Scientist: The target is a dTTP/UTP pyrophosphatase from the Terrabacteria group, with this sequence: MLILASSSPRRQLLLKKVVEDFSIRVPDYDERSLHLPPESLALEESKMKAYAVFSLHPQDEVLACDTTVVLKGEVLGKPKSEEDAIAMLLRESGQWQTVLSGYTYLRKGKEISRTVATKVLFNPLSEEQIREYVATKKPLDKAGAYGIQDDYPLIASIQGSFDNVMGLPTEALIKHVKPFLRTK

The starting minibinder is: MELEELLKEYRDSKEFYERMAKFFKKQMKQNPEKRAELKRNYEALKADFKEDSEEYERLIAEAAERERRRRQ

Colleague: All structures and binding effects here are model predictions, and experiments might show something different.

Scientist: Step 1 is L38H. The binder's L38, in its second helix, rests against the target's S55 and L56. What does histidine do there?

Colleague: It underperforms badly in silico, so the starting design remains the reference, the best design so far. No reliable binding arrangement emerges. A polar ring is probably a poor substitute for leucine beside the target's nonpolar L56.

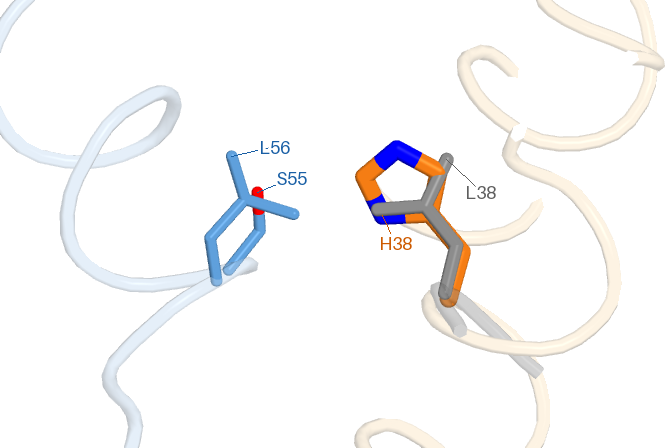
L38H beside target S55 and L56, with the old side chain in gray, the new one in orange and target residues in blue. Only one of the repeated predictions is pictured each time, with dashes for its possible hydrogen bonds; some don't hold up in repeat predictions, and the text doesn't count them.

Scientist: Step 2 is F16M, in the first helix. The phenylalanine touches the target's F54, G109 and E111.

Colleague: Predicted affinity is lower, and the mutation is dropped. The binder's placement becomes uncertain. Methionine is still hydrophobic, but its flexible chain may not replace a broad, rigid ring against target F54.

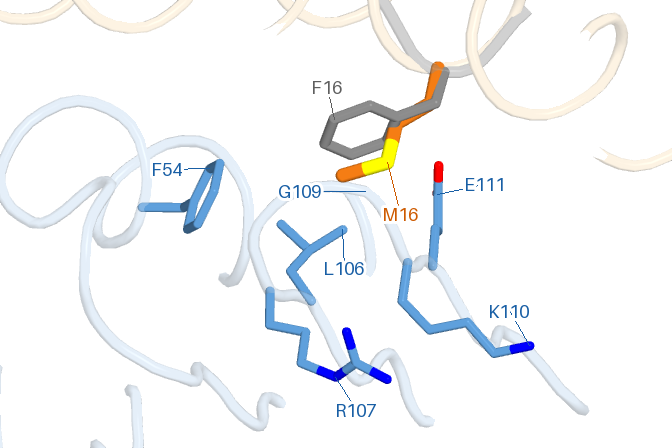
F16M with target F54, G109, E111 and their neighbors.

Scientist: Step 3 combines M20L, F23E and D48G. M20 lies against target Y51 and F54, and F23 covers target M48, Y51, A52 and S55. D48 leans on target K108 and forms a salt bridge with it.

Colleague: That comes out far behind in the prediction, with no dependable complex to inspect. It reshapes one hydrophobic contact, puts a charge on a largely nonpolar patch and removes a salt bridge. Any of these could hurt, and this step cannot separate them.

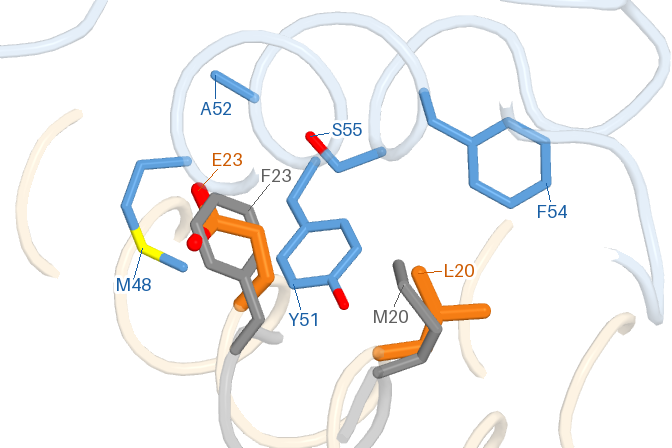
F23E and M20L facing target M48, Y51, A52, F54 and S55.

Scientist: Step 4 is R19K. The binder's arginine hydrogen-bonds to target Y51 and makes a salt bridge with target E111.

Colleague: The lysine version ranks higher and becomes the reference. It keeps the salt bridge but loses the hydrogen bond, while the binder's F16 gains contact with target K108 and loses E111. That hydrogen bond seems dispensable, though the contacts don't clearly explain the gain.

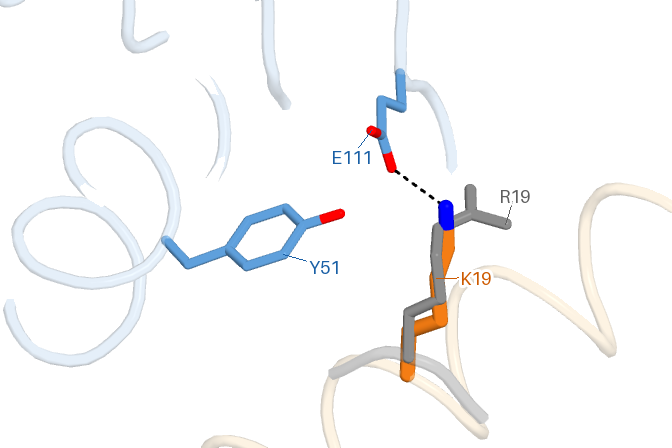
R19K near target Y51 and E111.

Scientist: Step 5 builds on that with M20W, replacing the methionine that sits against the target's Y51 and F54.

Colleague: Predicted affinity is much lower, so methionine stays. The model cannot place the binder with confidence. Tryptophan's fused rings may be too bulky for the space beside those target aromatics.

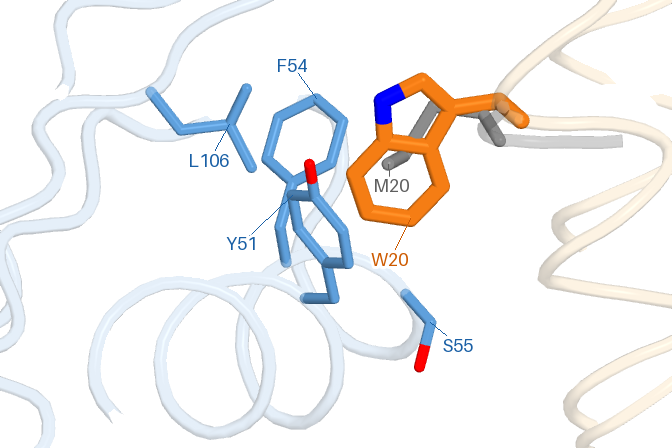
M20W among target Y51, F54, S55 and L106.

Scientist: Step 6 is M20L alone, at the same contact with target Y51 and F54. How does leucine compare?

Colleague: It ranks far lower than the reference, again without a trustworthy pose. Hydrophobicity alone apparently isn't enough. Leucine is shorter than methionine and branched, so it may fit poorly against the rings. This mutation could have been enough to cause the drop in step 3, though the other two aren't cleared.

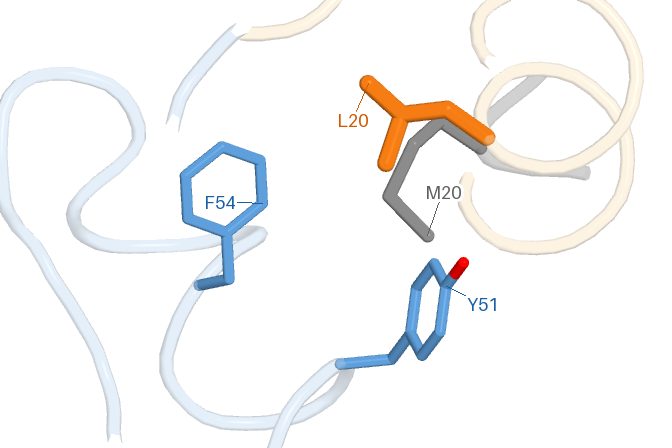
M20L against target Y51 and F54.

Scientist: Step 7 is L38F, back at the leucine that meets target S55 and L56.

Colleague: It underperforms in silico and is set aside, though the loss is smaller than with histidine. Phenylalanine still reaches both target residues. Its nonpolar character probably preserves the contact, while its larger, flat shape fits less well than leucine.

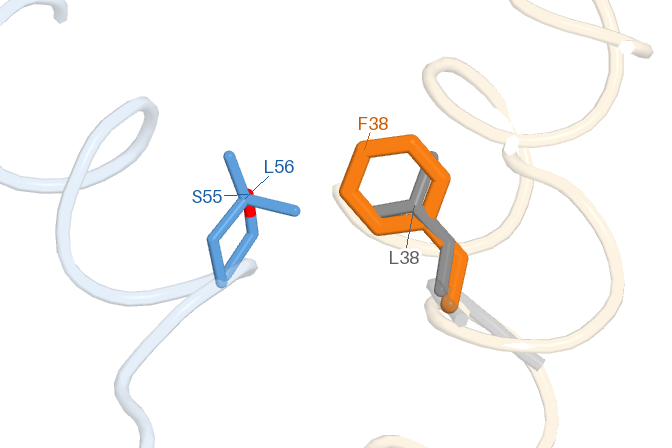
L38F next to target S55 and L56.

Scientist: Step 8 brings F23Y, L45Y and D48N together. F23 covers target M48, Y51, A52 and S55, L45 touches target F54, and D48 pairs with target K108.

Colleague: The combination falls far behind in the prediction, and the reference holds. There is no credible pose to read contacts from. An added hydroxyl, a bulkier residue beside target F54 and a lost negative charge arrive at once, so none can be singled out.

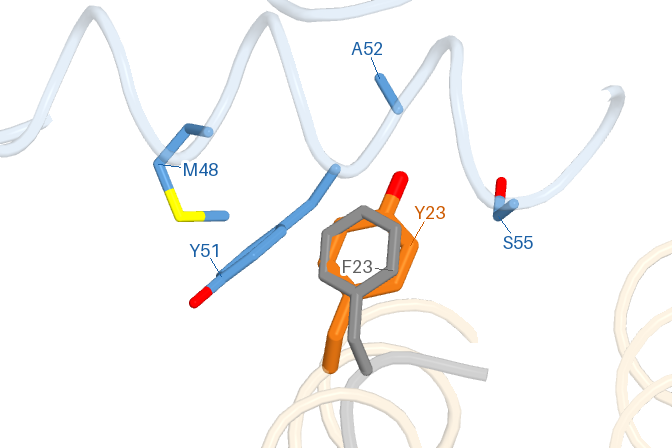
F23Y facing target M48, Y51, A52 and S55.

Scientist: Step 9 is L38G, which removes the side chain lying on target S55 and L56.

Colleague: That ranks much lower, and no settled complex appears. Glycine offers no side chain for packing and tends to loosen a helix, either of which could matter. Together with histidine and phenylalanine, it suggests that this spot prefers a medium-sized aliphatic residue.

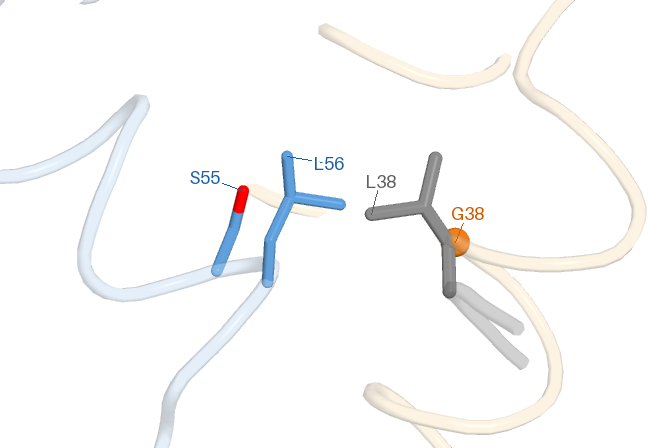
L38G beside target S55 and L56.

Scientist: Step 10 is F16A, M20R and F23S. In the reference, F16 touches target F54, K108, G109 and K110. M20 meets target Y51 and F54, and F23 spans target M48, Y51, A52 and S55.

Colleague: Predicted affinity is lower, and these mutations are discarded. The binder adopts a different pose, in which A16 and S23 have no lasting contact and R20 lies against target G109. Losing so much of the first helix's hydrophobic face probably undoes the original fit, but the individual effects are unknown.

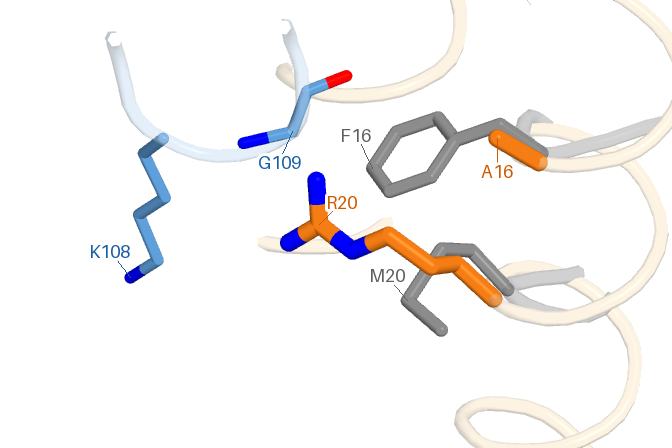
F16A and M20R near target K108 and G109, with the old binder laid onto the new pose.

Scientist: Step 11 is M20F, F24V and N31H. M20 rests on target Y51 and F54, F24 rests on target S55, and N31, in a loop, only grazes target D28.

Colleague: It comes out about level in the prediction, so the reference is unchanged. F20 keeps both aromatic partners and adds S55, V24 only brushes S55, and H31 stays marginal. The binder's L45 picks up target P58 and K108, while its E33 comes near the like-charged target D28. Gains and losses may cancel. At least in this combination, position 20 accepts a single flat ring, so shape seems to matter more than size alone.

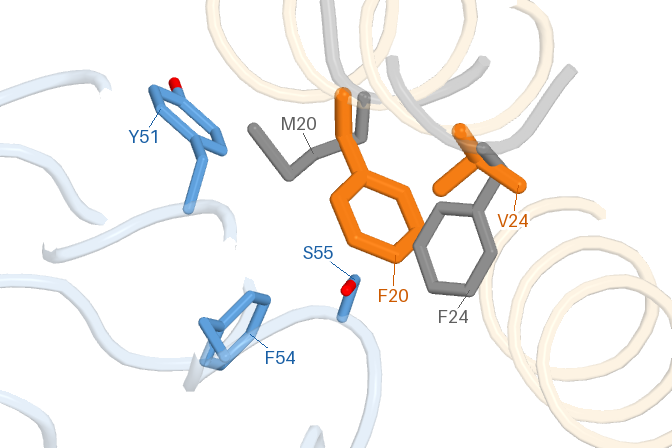
M20F and F24V with target Y51, F54 and S55.

Scientist: Step 12 is F23R, replacing the ring that covers target M48, Y51, A52 and S55.

Colleague: Predicted affinity is about the same, and the mutation isn't kept. Arginine still lies along M48 and Y51, probably using the nonpolar part of its long side chain, but gives up A52 and S55. The binder's K19 now touches target Y51, and its Q27 hydrogen-bonds to target S55 and the backbone of Y51. Those additions may offset the missing ring.

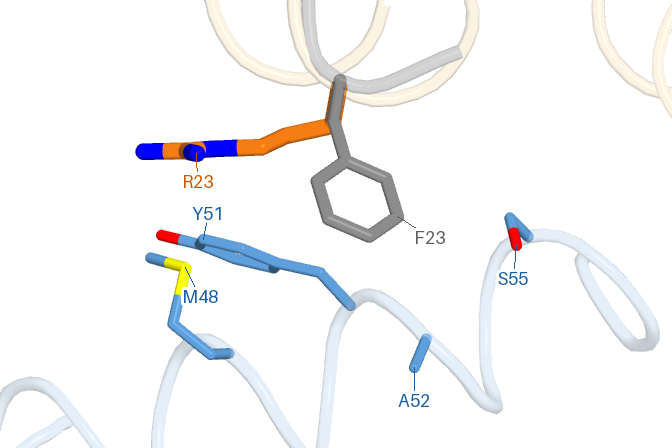
F23R with target M48, Y51, A52 and S55.

Scientist: Step 13 is K19Y. That lysine forms the salt bridge with target E111.

Colleague: Tyrosine underperforms by a wide margin in silico, so lysine stays. The binding arrangement is no longer well defined. A neutral ring cannot supply the charge pairing that both lysine and arginine offer, and its bulk may also be awkward there.

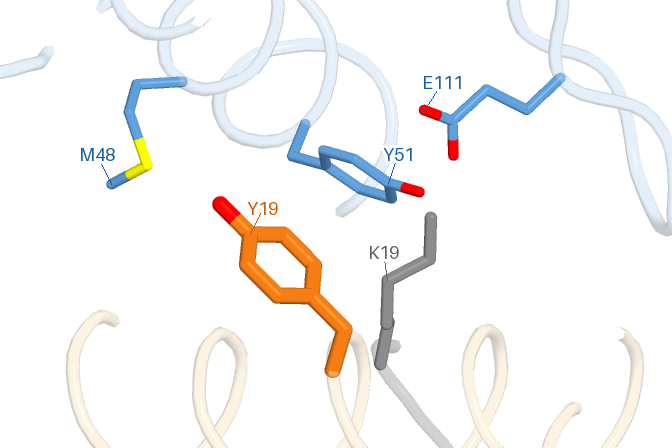
K19Y near target M48, Y51 and E111.

Scientist: Step 14 is F23Y by itself, again at the phenylalanine over target M48, Y51, A52 and S55.

Colleague: This comes out ahead in the prediction and is the new reference. Tyrosine keeps the packing on Y51 and S55, loses M48 and hydrogen-bonds to the backbone of A52. The likely benefit is a polar anchor added to a ring that already fits. It also suggests that the trouble in step 8 came from L45Y, D48N or the combination.

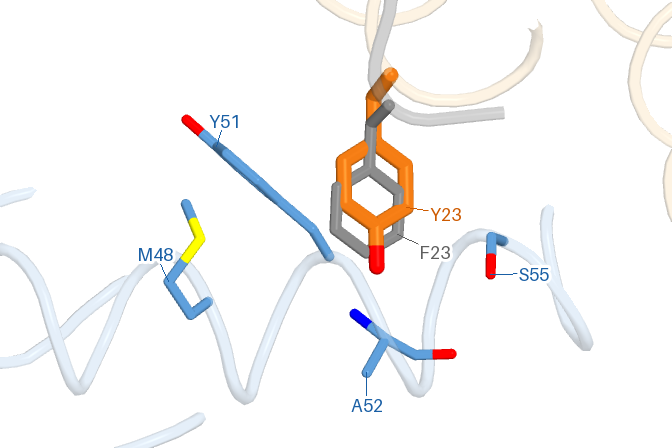
F23Y alongside target M48, Y51, A52 and S55.

Scientist: Step 15 adds E2T, K19R and F49A. The binder's E2, near its N-terminus, and F49, in the second helix, have no stable contact with the target. K19 pairs with target E111.

Colleague: The variant outperforms the reference in silico, and all three mutations are carried forward. R19 keeps the salt bridge, and the binder's F16 regains target E111, while T2 and A49 make no persistent contact. The contacts explain little, and no single mutation can take the credit. Since lysine ranked higher in step 4, this doesn't establish arginine as the better residue. What the two share is positive charge.

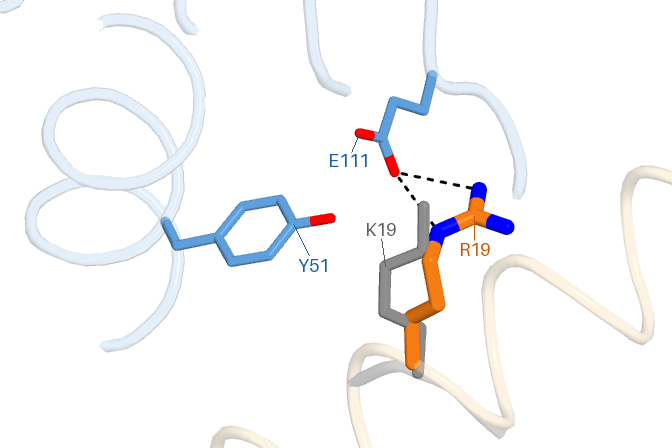
K19R near target Y51 and E111.

Scientist: Step 16 is L7K, at a first-helix leucine with no regular contact with the target.

Colleague: The ranking hardly moves, so the reference keeps leucine. Lysine doesn't engage the target either, which fits a position away from the interface.

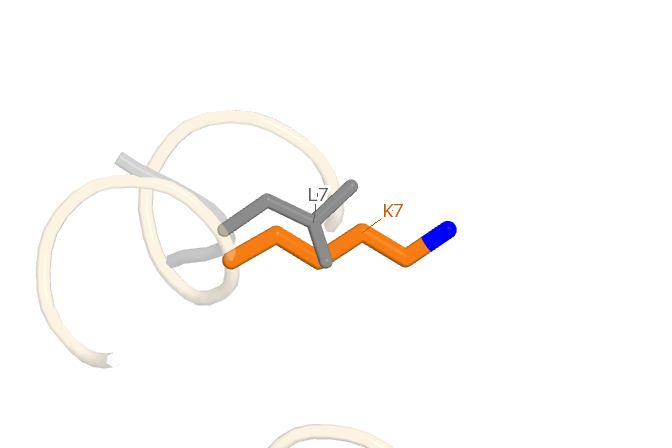
L7K, with no target residue close enough to be drawn.

Scientist: Step 17 is D48N alone. In the current reference, the aspartate hydrogen-bonds to target Q59, and it both packs against target K108 and forms a salt bridge with it.

Colleague: Predicted affinity is far lower, and aspartate stays. The model finds no convincing pose. Asparagine has nearly the same size and can still hydrogen-bond, so the lost charge is the likeliest cause. That fits steps 3 and 8, which also removed it.

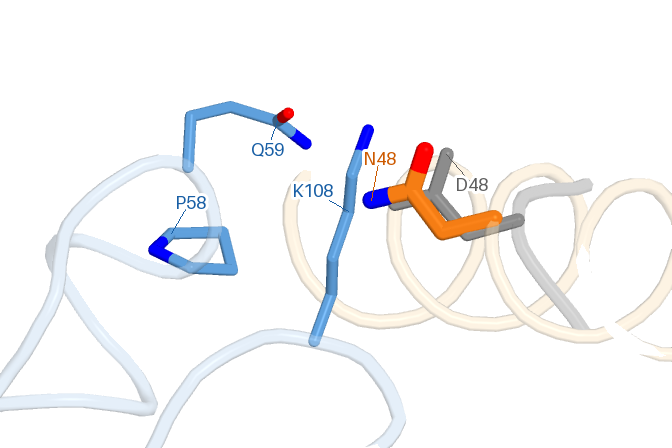
D48N near target P58, Q59 and K108, with the variant laid onto the earlier design's pose.

Scientist: Which design is best overall?

Colleague: The one from step 15, which ranks far higher than the start and has a confidently predicted interface. Its net mutations are E2T, F23Y and F49A, since position 19 is back to arginine. Its sequence is: MTLEELLKEYRDSKEFYERMAKYFKKQMKQNPEKRAELKRNYEALKADAKEDSEEYERLIAEAAERERRRRQ

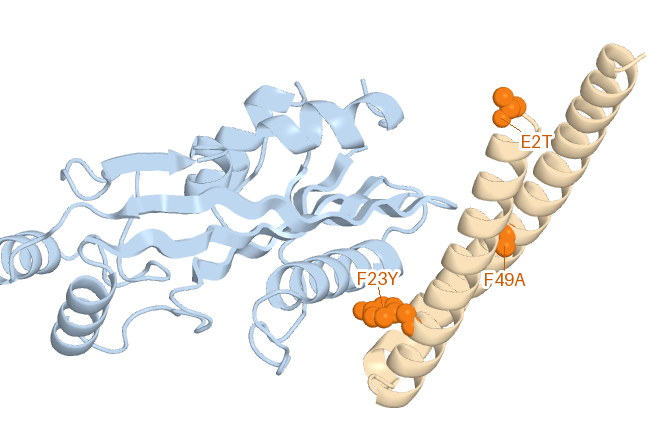
The whole final complex, with the target in pale blue, the binder in pale orange and side chains that differ from the start as orange spheres.

Scientist: So what does this target want from a binder?

Colleague: The predictions favor well-fitted hydrophobic side chains along the target helix that carries Y51, F54, S55 and L56. On the binder, that means phenylalanine at 16, methionine or possibly phenylalanine at 20, and leucine at 38. At 23 they favor tyrosine, which both packs and hydrogen-bonds to the target backbone, although phenylalanine and arginine are tolerated.

They also favor complementary charges beside that patch: lysine or arginine at 19 for target E111, and aspartate at 48 for target K108. The final model has further support from the binder's K34 pairing with target D28, and from Y17 and N41 hydrogen-bonding to the target backbone at G109 and S55, but no step tests those.

The changes to avoid, by these predictions, are neutralizing 19 or 48, removing the ring at 16, placing leucine or tryptophan at 20, and making 38 polar, aromatic or tiny.